The starting design was an antibody Fv set against a type II toxin-antitoxin system MqsR family toxin from Xanthomonadales, possibly a single domain of that protein. All structures and binding effects described here were predicted by computation, and none was measured.

Target sequence: MVTQPPERKADADYSLTRVHELANRESVHYAGTRVQVDVANLGYGLEEICACLSSLRPTDFSHAERYTPRGPWHDVYKLAWGLPGRAPDDLYVKFRMDDDVLVIELCSFHQHR

Starting design: VH: DVQLKQSGPGLVQPSQSLSITCTVSGFSLTNHGVHWVRQSPGKGLEWLGVIWRNGDKHYNAAFISRLTISKDNSKSQVFFKMNSLQANDTGIYYCGRSRPPSKIGYWGQGTSVTVSS VL: DIQMTQTTSSLSASLGDRVTISCRASQDISKYLNWYQQKPDGTVKLLIYYTNKLQSGVPSRFSGSGSGTDYSLTISNLEQEDIATYFCQQSYSETRTFGGGTKLEIK

The predicted pose of the binder on its target:
């Protein structure tokens, strides 16, 4: 067995306009239980995730990555964000979209060290 | 405490307009969408449309020519107006707050609407 | 529009029974399927979303399953408070559509 580092690229794979549209329409799911637990540990739920994703700017973009040669790209954003009246968290945010570009699958949402 | 309270007339004459106000509390209209759904004896539940947090709207195509949904964020009110009512528009009309992912999480009490000649 | 069909419009069962309510979509909806309960007084509440995710506060005797075009809601250990009409609803498309409902009565 060999594990390979993910392939990276410098450009976002998903239109930020589309990200904002889907977040505004609340078409956001957790990709798995780990990210759901991480979000809950920050004191948030999907409502806060939708607000955060709606606020993403091009300057928050870090890179895109994928884990297999024909697998879906995942866009990574890094930003300071939080609810009003709370100190922002330095966040690592990773997501993909489904094949039809109808749903955001949230893959990572945690403090970035 | 999320609440959606509906007001509006219960009896409407044919060809007249229906107006319902959904007044919300426990959340902000700038953070959530509001759906409209009706229930009629012949058709069960029908989704009518939604107004999203940023003001964008999507209407059921069958109603788009006579339905207007709008809101006033500062008053916490969502307005539903449907024109040209006929007898088959008789039913119970609900507003409901969105909840991700893609669900209607909290429902108003319903507005019973009778269209009679 | 995606048509949702609940072929059983009405169903009678005894307290303690296990009942299953079926829902079929006119096309693959990729598990974007919700279940709602409407009590006799007209109040509506969400039970299950994304096929099998239980909404907060809903008893664990409710469960959902399915994929593609075929979905079901199961109520185990039926209780008096479960007298209601149950509706499926697809959220795959922006235009939501509901099934016709299944009225559950206790005999």
């Amino acid at each position: 067995m060999v594990t390979q580092p993910p392939e990276r690229k410098a450009d976002a794979d998903y239109s930020l306009t589309r990200v904002h549209e889907l977040a505004n329409r609340e078409s956001v799911h957790y990709a798995g239980t780990r990210v759901q637990v991480d979000v809950a540990n920050l004191g948030y739920g999907l409502e806060e995730i939708c607000a955060c994703l709606s606020s993403l700017r091009p300057t928050d973009f870090s890179h895109a990555e994928r884990y297999t040669p024909r697998g879906p790209w995942h866009d990574v954003y890094k930003l300071a964000w939080g609810l009003p009246g709370r100190a922002p968290d330095d966040l690592y945010v990773k997501f993909r979209m489904d094949d039809d570009v109808l749903v955001i699958e949230l893959c990572s949402f945690h403090q970035h060290r | 405490d999320v609440q959606l309270k509906q007001s509006g007339p219960g009896l409407v004459q044919p060809s007249q307009s229906l107006s319902i106000t959904c007044t919300v509390s426990g959340f902000s209209l700038t953070n959530h969408g509001v759906h409209w759904v009706r229930q009629s004896p012949g058709k069960g539940l029908e989704w009518l449309g939604v107004i999203w947090r940023n003001g964008d709207k999507h209407y059921n195509a069958a109603f788009i020519s006579r339905l207007t949904i709008s809101k006033d964020n500062s008053k916490s009110q969502v307005f539903f107006k449907m024109n040209s009512l006929q007898a088959n528009d008789t039913g119970i009309y609900y507003c409901g707050r969105s909840r991700p992912p893609s669900k209607i999480g909290y429902w108003g009490q319903g507005t019973s609407v009778t269209v009679s000649s | 529009d995606i048509q949702m069909t609940q072929t059983t419009s009405s169903l009678s069962a005894s307290l303690g029974d296990r009942v299953t309510i079926s829902c079929r979509a006119s096309q693959d909806i990729s598990k974007y399927l919700n279940w709602y309960q409407q009590k006799p007084d007209g109040t509506v509440k969400l039970l299950i979303y994304y096929t099998n995710k239980l909404q907060s506060g809903v008893p664990s005797r409710f469960s959902g399953s399915g994929s593609g075009t075929d979905y079901s809601l199961t109520i185990s250990n039926l209780e008096q408070e479960d007298i209601a009409t149950y509706f499926c609803q697809q959220s795959y498309s922006e235009t939501r559509t509901f099934g016709g409902g299944t009225k559950l009565e206790i005999k």

Numbering runs sequentially along each chain rather than by an antibody scheme. Binder residues are marked VH or VL, and unmarked residues belong to the target.

CDR-H3 lay between the target's E26 loop and a neighboring helix. VH P100 rested against E26, L46, E47 and C50, and VH P101 against H29 and L46, while VH R97 and VH R99 formed salt bridges with E47. CDR-H2 covered N24 to E26, and VL tyrosines lay over H29 and V103. Each variant was compared with the template, the best design up to that point, beginning with this one.

VH N54K + VL T51A was computed to be strongly unfavorable. VH N54 in CDR-H2 had hydrogen-bonded to N24, whereas VL T51 had no stable contact. A long, charged lysine may be a poor replacement for that short amide, but the variant could not be placed reliably and neither substitution was isolated.

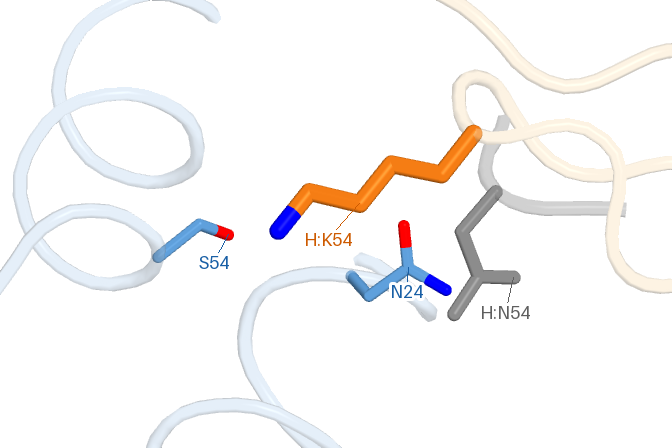
VH N54K near target N24 and S54, with the old side chain gray, the new one orange and target residues blue. Throughout, dashed lines are the polar contacts of just the one model drawn; the text goes by what most predictions agree on, which may be fewer bonds.

VH N54D + VH P100F was also computed to be highly unfavorable, and its pose was uncertain. Aspartate lacks the hydrogen-bond donor of asparagine, and phenylalanine is much bulkier than the proline nestled among E26, L46, E47 and C50. Either could have disturbed the fit.

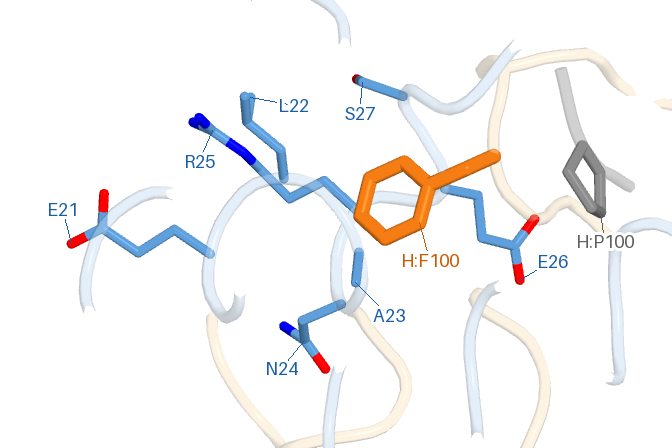
VH P100F overlaid on the template pose, with target E21 to S27.

For VH T30S + VH N54D + VL K31Q, the computed effect was unfavorable. No dependable pose emerged. Only VH N54 had been in steady contact, so the loss of its amide beside N24 was a plausible, unproven cause.

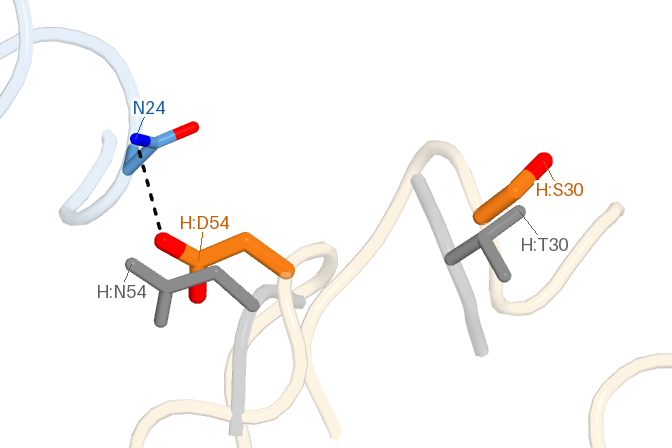
VH N54D and VH T30S with target N24.

VH H58D alone was computed to be favorable. The CDR-H2 histidine had made no lasting contact, but aspartate formed a salt bridge with R25. Pairing this arginine from CDR-H2 apparently outweighed the loss of its bridge to VL E94 and of the backbone hydrogen bond from VH R99 to E26. This variant became the template.

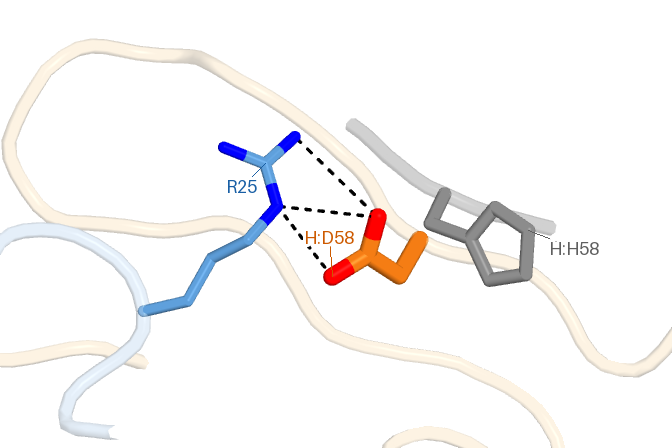
VH H58D with target R25.

VL Y92L was computed to be neutral and was not kept. In this template the CDR-L3 tyrosine had no stable contact. Leucine packed against V101, a reasonable nonpolar match that brought no evident gain.

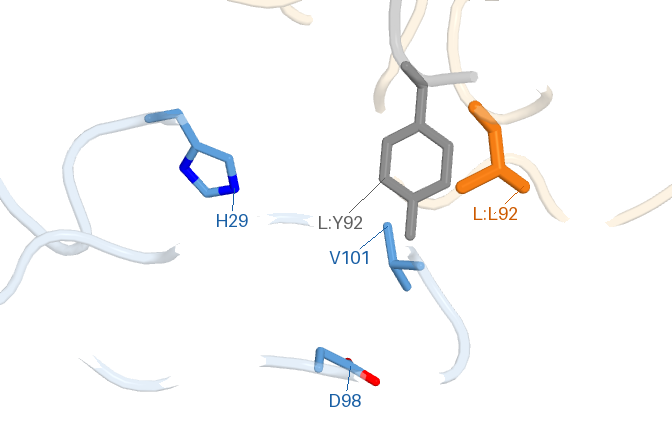
VL Y92L with target H29, D98 and V101.

The computation rated VH H32Y + VH P101F as strongly unfavorable. VH H32 in CDR-H1 had lain against E47 and VH P101 against H29. Both sites received larger rings, so crowding was a possible explanation, though the model was too uncertain to show it.

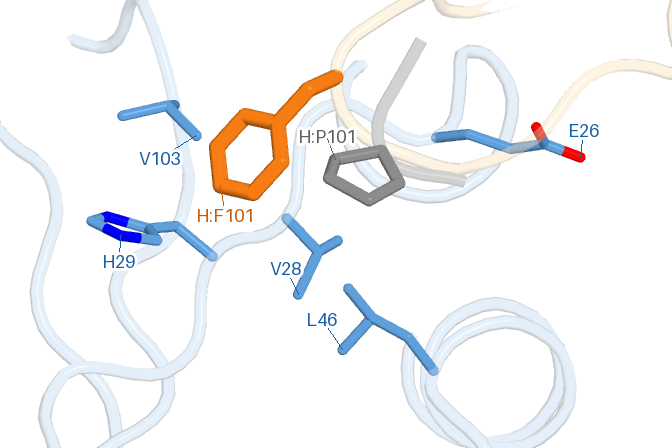
VH P101F with target E26, V28, H29, L46 and V103.

VH G33S + VH S102Y + VL Y32W was computed to be unfavorable by a wide margin. The two small VH residues had only grazed E26, and VL Y32 had packed on H29. Enlarging all three left no reliable pose, perhaps because there was little spare room around E26.

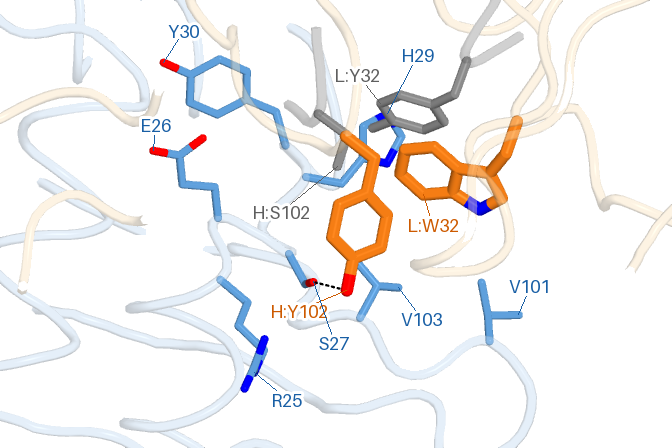
VL Y32W and VH S102Y with target R25 to S27, H29, Y30, V101 and V103.

VH N31R had an essentially neutral computed effect and was set aside. The CDR-H1 asparagine had no steady partner. Arginine reached toward the acidic E26 and E48, and toward L83, but only brushed them.

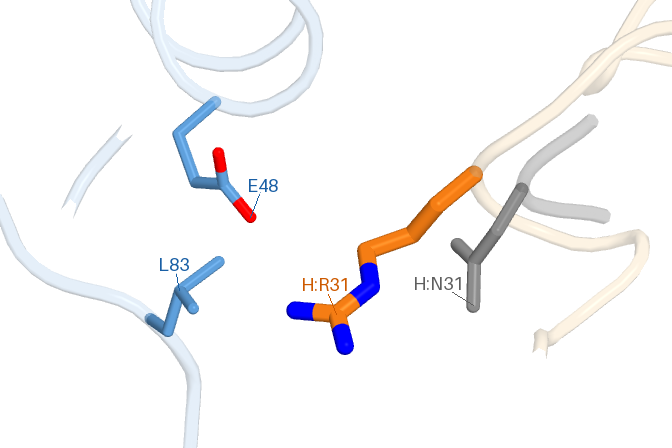
VH N31R with target E48 and L83.

VH N31R + VH D56T + VL Y32F was likewise computed to be neutral, leaving the template unchanged. Here VH R31 formed a salt bridge with E48, and VL F32 added V103 to the tyrosine's contact with H29. However, threonine gave up the salt bridge between VH D56 and R25, so gains and losses may have cancelled.

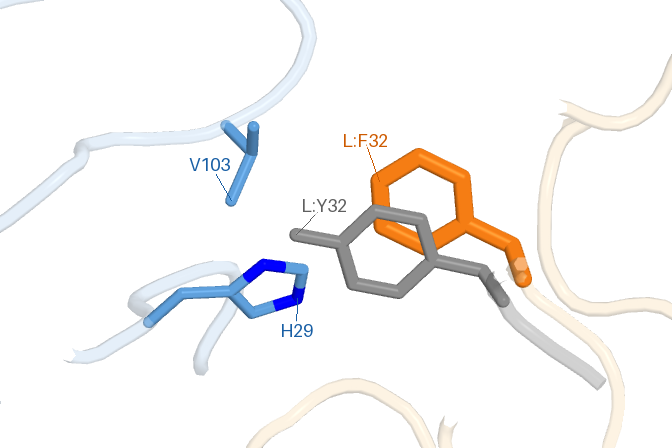
VL Y32F with target H29 and V103, the template overlaid on the variant's pose.

VH N31R + VH R99M + VL Y32F was computed to be favorable. VH R31 again paired with E48, and VL F32 packed on H29, V101 and V103, a largely nonpolar patch suited to a ring without a hydroxyl. In CDR-H3, VH M99 lost the arginine's bridge to E47 but made a backbone hydrogen bond to E26. The difference from the preceding variant could have come from the methionine, from retaining VH D56, or from both. All three substitutions entered the template.

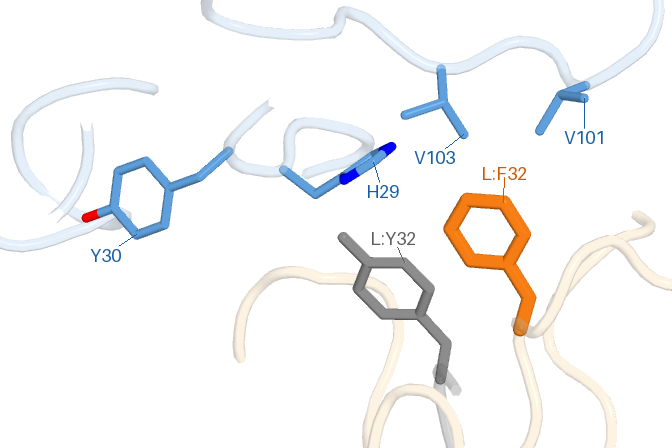
VL Y32F with target H29, Y30, V101 and V103.

A favorable effect was computed for VH K103P + VL Y92L. VL Y92 had by now been touching V101 and hydrogen-bonding to the D100 backbone, and leucine kept only the V101 packing. Neither residue at VH 103 made a stable contact, so the contacts did not explain the gain. Proline may have stiffened CDR-H3, but it was not tried alone. Both substitutions were carried forward.

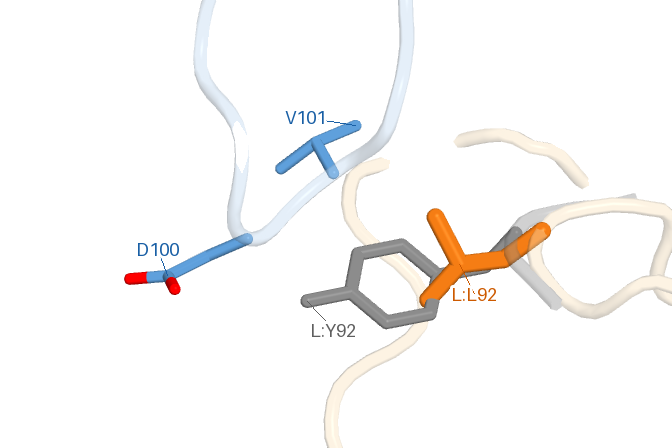
VL Y92L with target D100 and V101.

VH R31W + VH P101A + VL F32Y was computed to be unfavorable. Tryptophan traded the E48 salt bridge for packing on E47, E48, A51 and L83. Alanine exchanged the proline's H29 contact for a backbone hydrogen bond with E26, and tyrosine touched V101 as well as V103. Nearby, VH H32 gained a bond to E26, but VH W52 and VH M99 lost their contacts with it, and VH R53 lost its bond to the C50 backbone. The added packing apparently did not repay these losses.

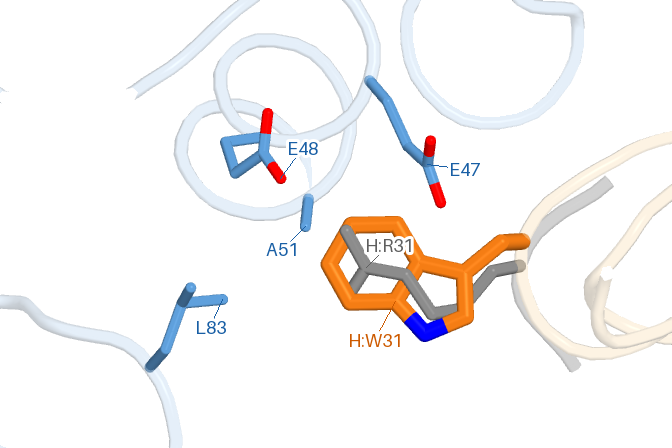
VH R31W with target E47, E48, A51 and L83.

VH N54L + VH P100H + VL F32M produced a large unfavorable change in the computation. It removed the amide beside N24, the central proline and the ring on V103 together. No trustworthy pose remained to distinguish their effects.

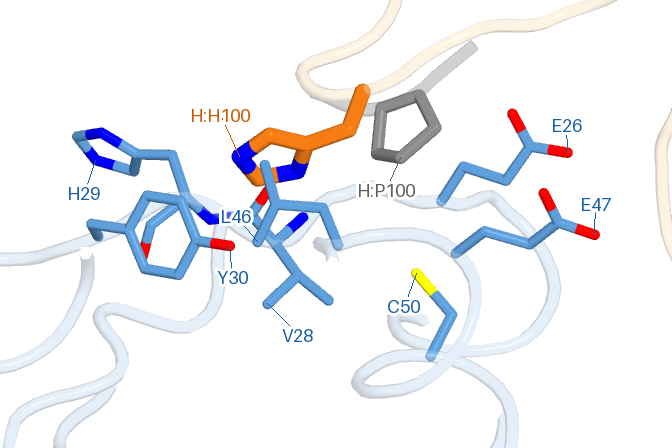
VH P100H overlaid on the template pose, with target E26, V28 to Y30, L46, E47 and C50.

VH H32Y + VH P101Y was computed to be very unfavorable. Like the earlier pairing with phenylalanine, it enlarged the residues facing E47 and H29 and could not be positioned with confidence. At least one of these sites probably had no room for a larger ring.

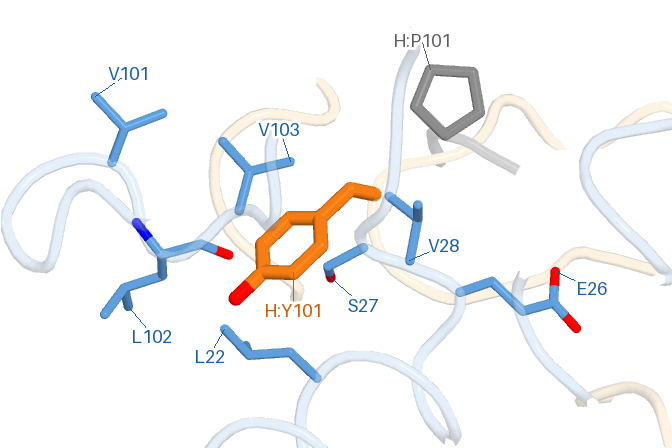
VH P101Y overlaid on the template pose, with target L22, E26 to V28 and V101 to V103.

VH D56Y + VL L92H came out of the computation as roughly neutral and was not adopted. Tyrosine lost the R25 salt bridge, histidine left V101 and merely skimmed D100 and L102, and VH R53 lost its bond to C50. VL E94 regained its bridge to R25, which may have compensated in part.

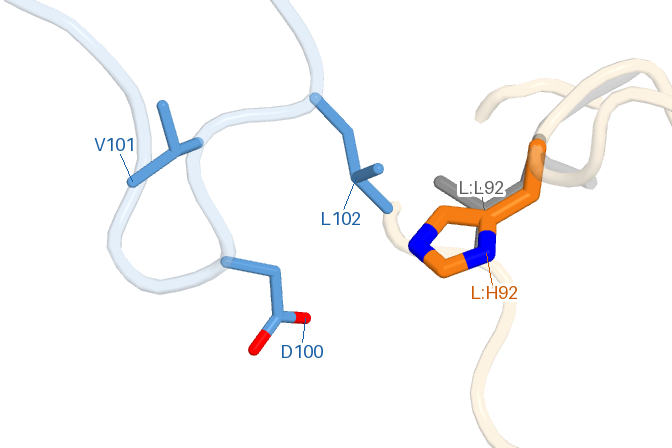
VL L92H with target D100, V101 and L102.

VH D58H + VL K31N + VL L92Y was computed to be markedly unfavorable. Histidine abolished the bridge from VH 58 to R25, and VH D56 lost its bridge too, while VH W52 and VH S98 lost their contacts with E26. VL Y92 exchanged V101 packing for a bond to the D100 backbone, and VL 31 remained without a stable partner. New polar contacts from VH H32, VH N54 and VL E94 did not make up the difference. The result was consistent with the benefit of VH H58D on its own.

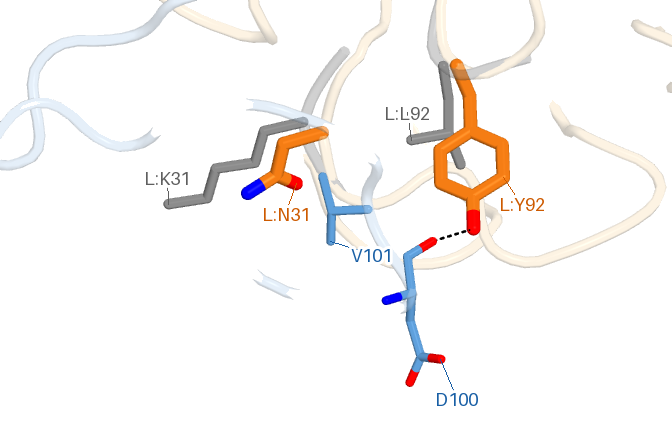
VL L92Y and VL K31N with target D100 and V101.

For VH G33R + VH R53L + VL L92I, the computed effect was strongly unfavorable. The VH G33 backbone had bonded to E26, and VH R53 to N24, S54 and the C50 backbone. Arginine at the glycine site may have been too large, and leucine could not supply the side-chain bonds of VH R53. Isoleucine was a milder change beside V101, but the unresolved pose left the cause open.

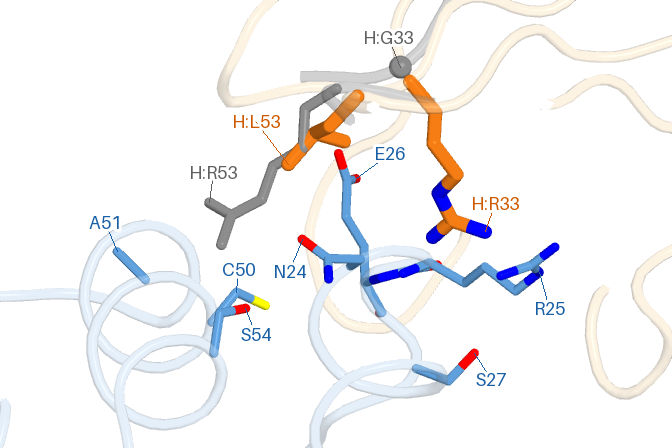
VH R53L and VH G33R overlaid on the template pose, with target N24 to S27, C50, A51 and S54.

The best design carried VH N31R + VH H58D + VH R99M + VH K103P + VL Y32F + VL Y92L. It was computed to be far more favorable than the start, with moderate confidence in the predicted interface.

Final design: VH: DVQLKQSGPGLVQPSQSLSITCTVSGFSLTRHGVHWVRQSPGKGLEWLGVIWRNGDKDYNAAFISRLTISKDNSKSQVFFKMNSLQANDTGIYYCGRSMPPSPIGYWGQGTSVTVSS VL: DIQMTQTTSSLSASLGDRVTISCRASQDISKFLNWYQQKPDGTVKLLIYYTNKLQSGVPSRFSGSGSGTDYSLTISNLEQEDIATYFCQQSLSETRTFGGGTKLEIK

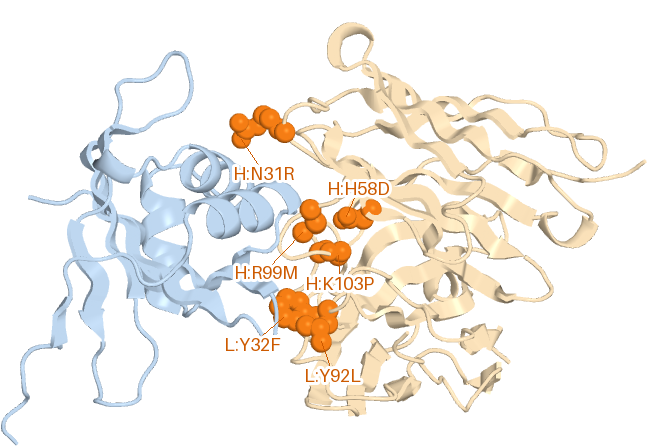
The final complex, with the target pale blue, the binder pale orange and side chains that differ from the start as orange spheres.

Overall, the predictions favored a binder fitted closely around E26, with hydrogen bonds from VH S98 and the backbones of VH G33 and VH M99, and packing from VH W52 and the compact prolines VH P100 and VH P101. They favored acidic side chains facing R25, most clearly at VH 58, while VH D56 appeared more replaceable. Polar VH R53 and VH N54 suited N24. Arginine at VH 31 facing E48, nonpolar VL F32 and VL L92 on V103 and V101, and proline at VH 103 were favored only in combinations. The changes to avoid, also judged from combined substitutions, were added bulk at VH 32, 33 and 100 to 102, replacement of VH R53 or VH N54, and loss of the aspartate at VH 58.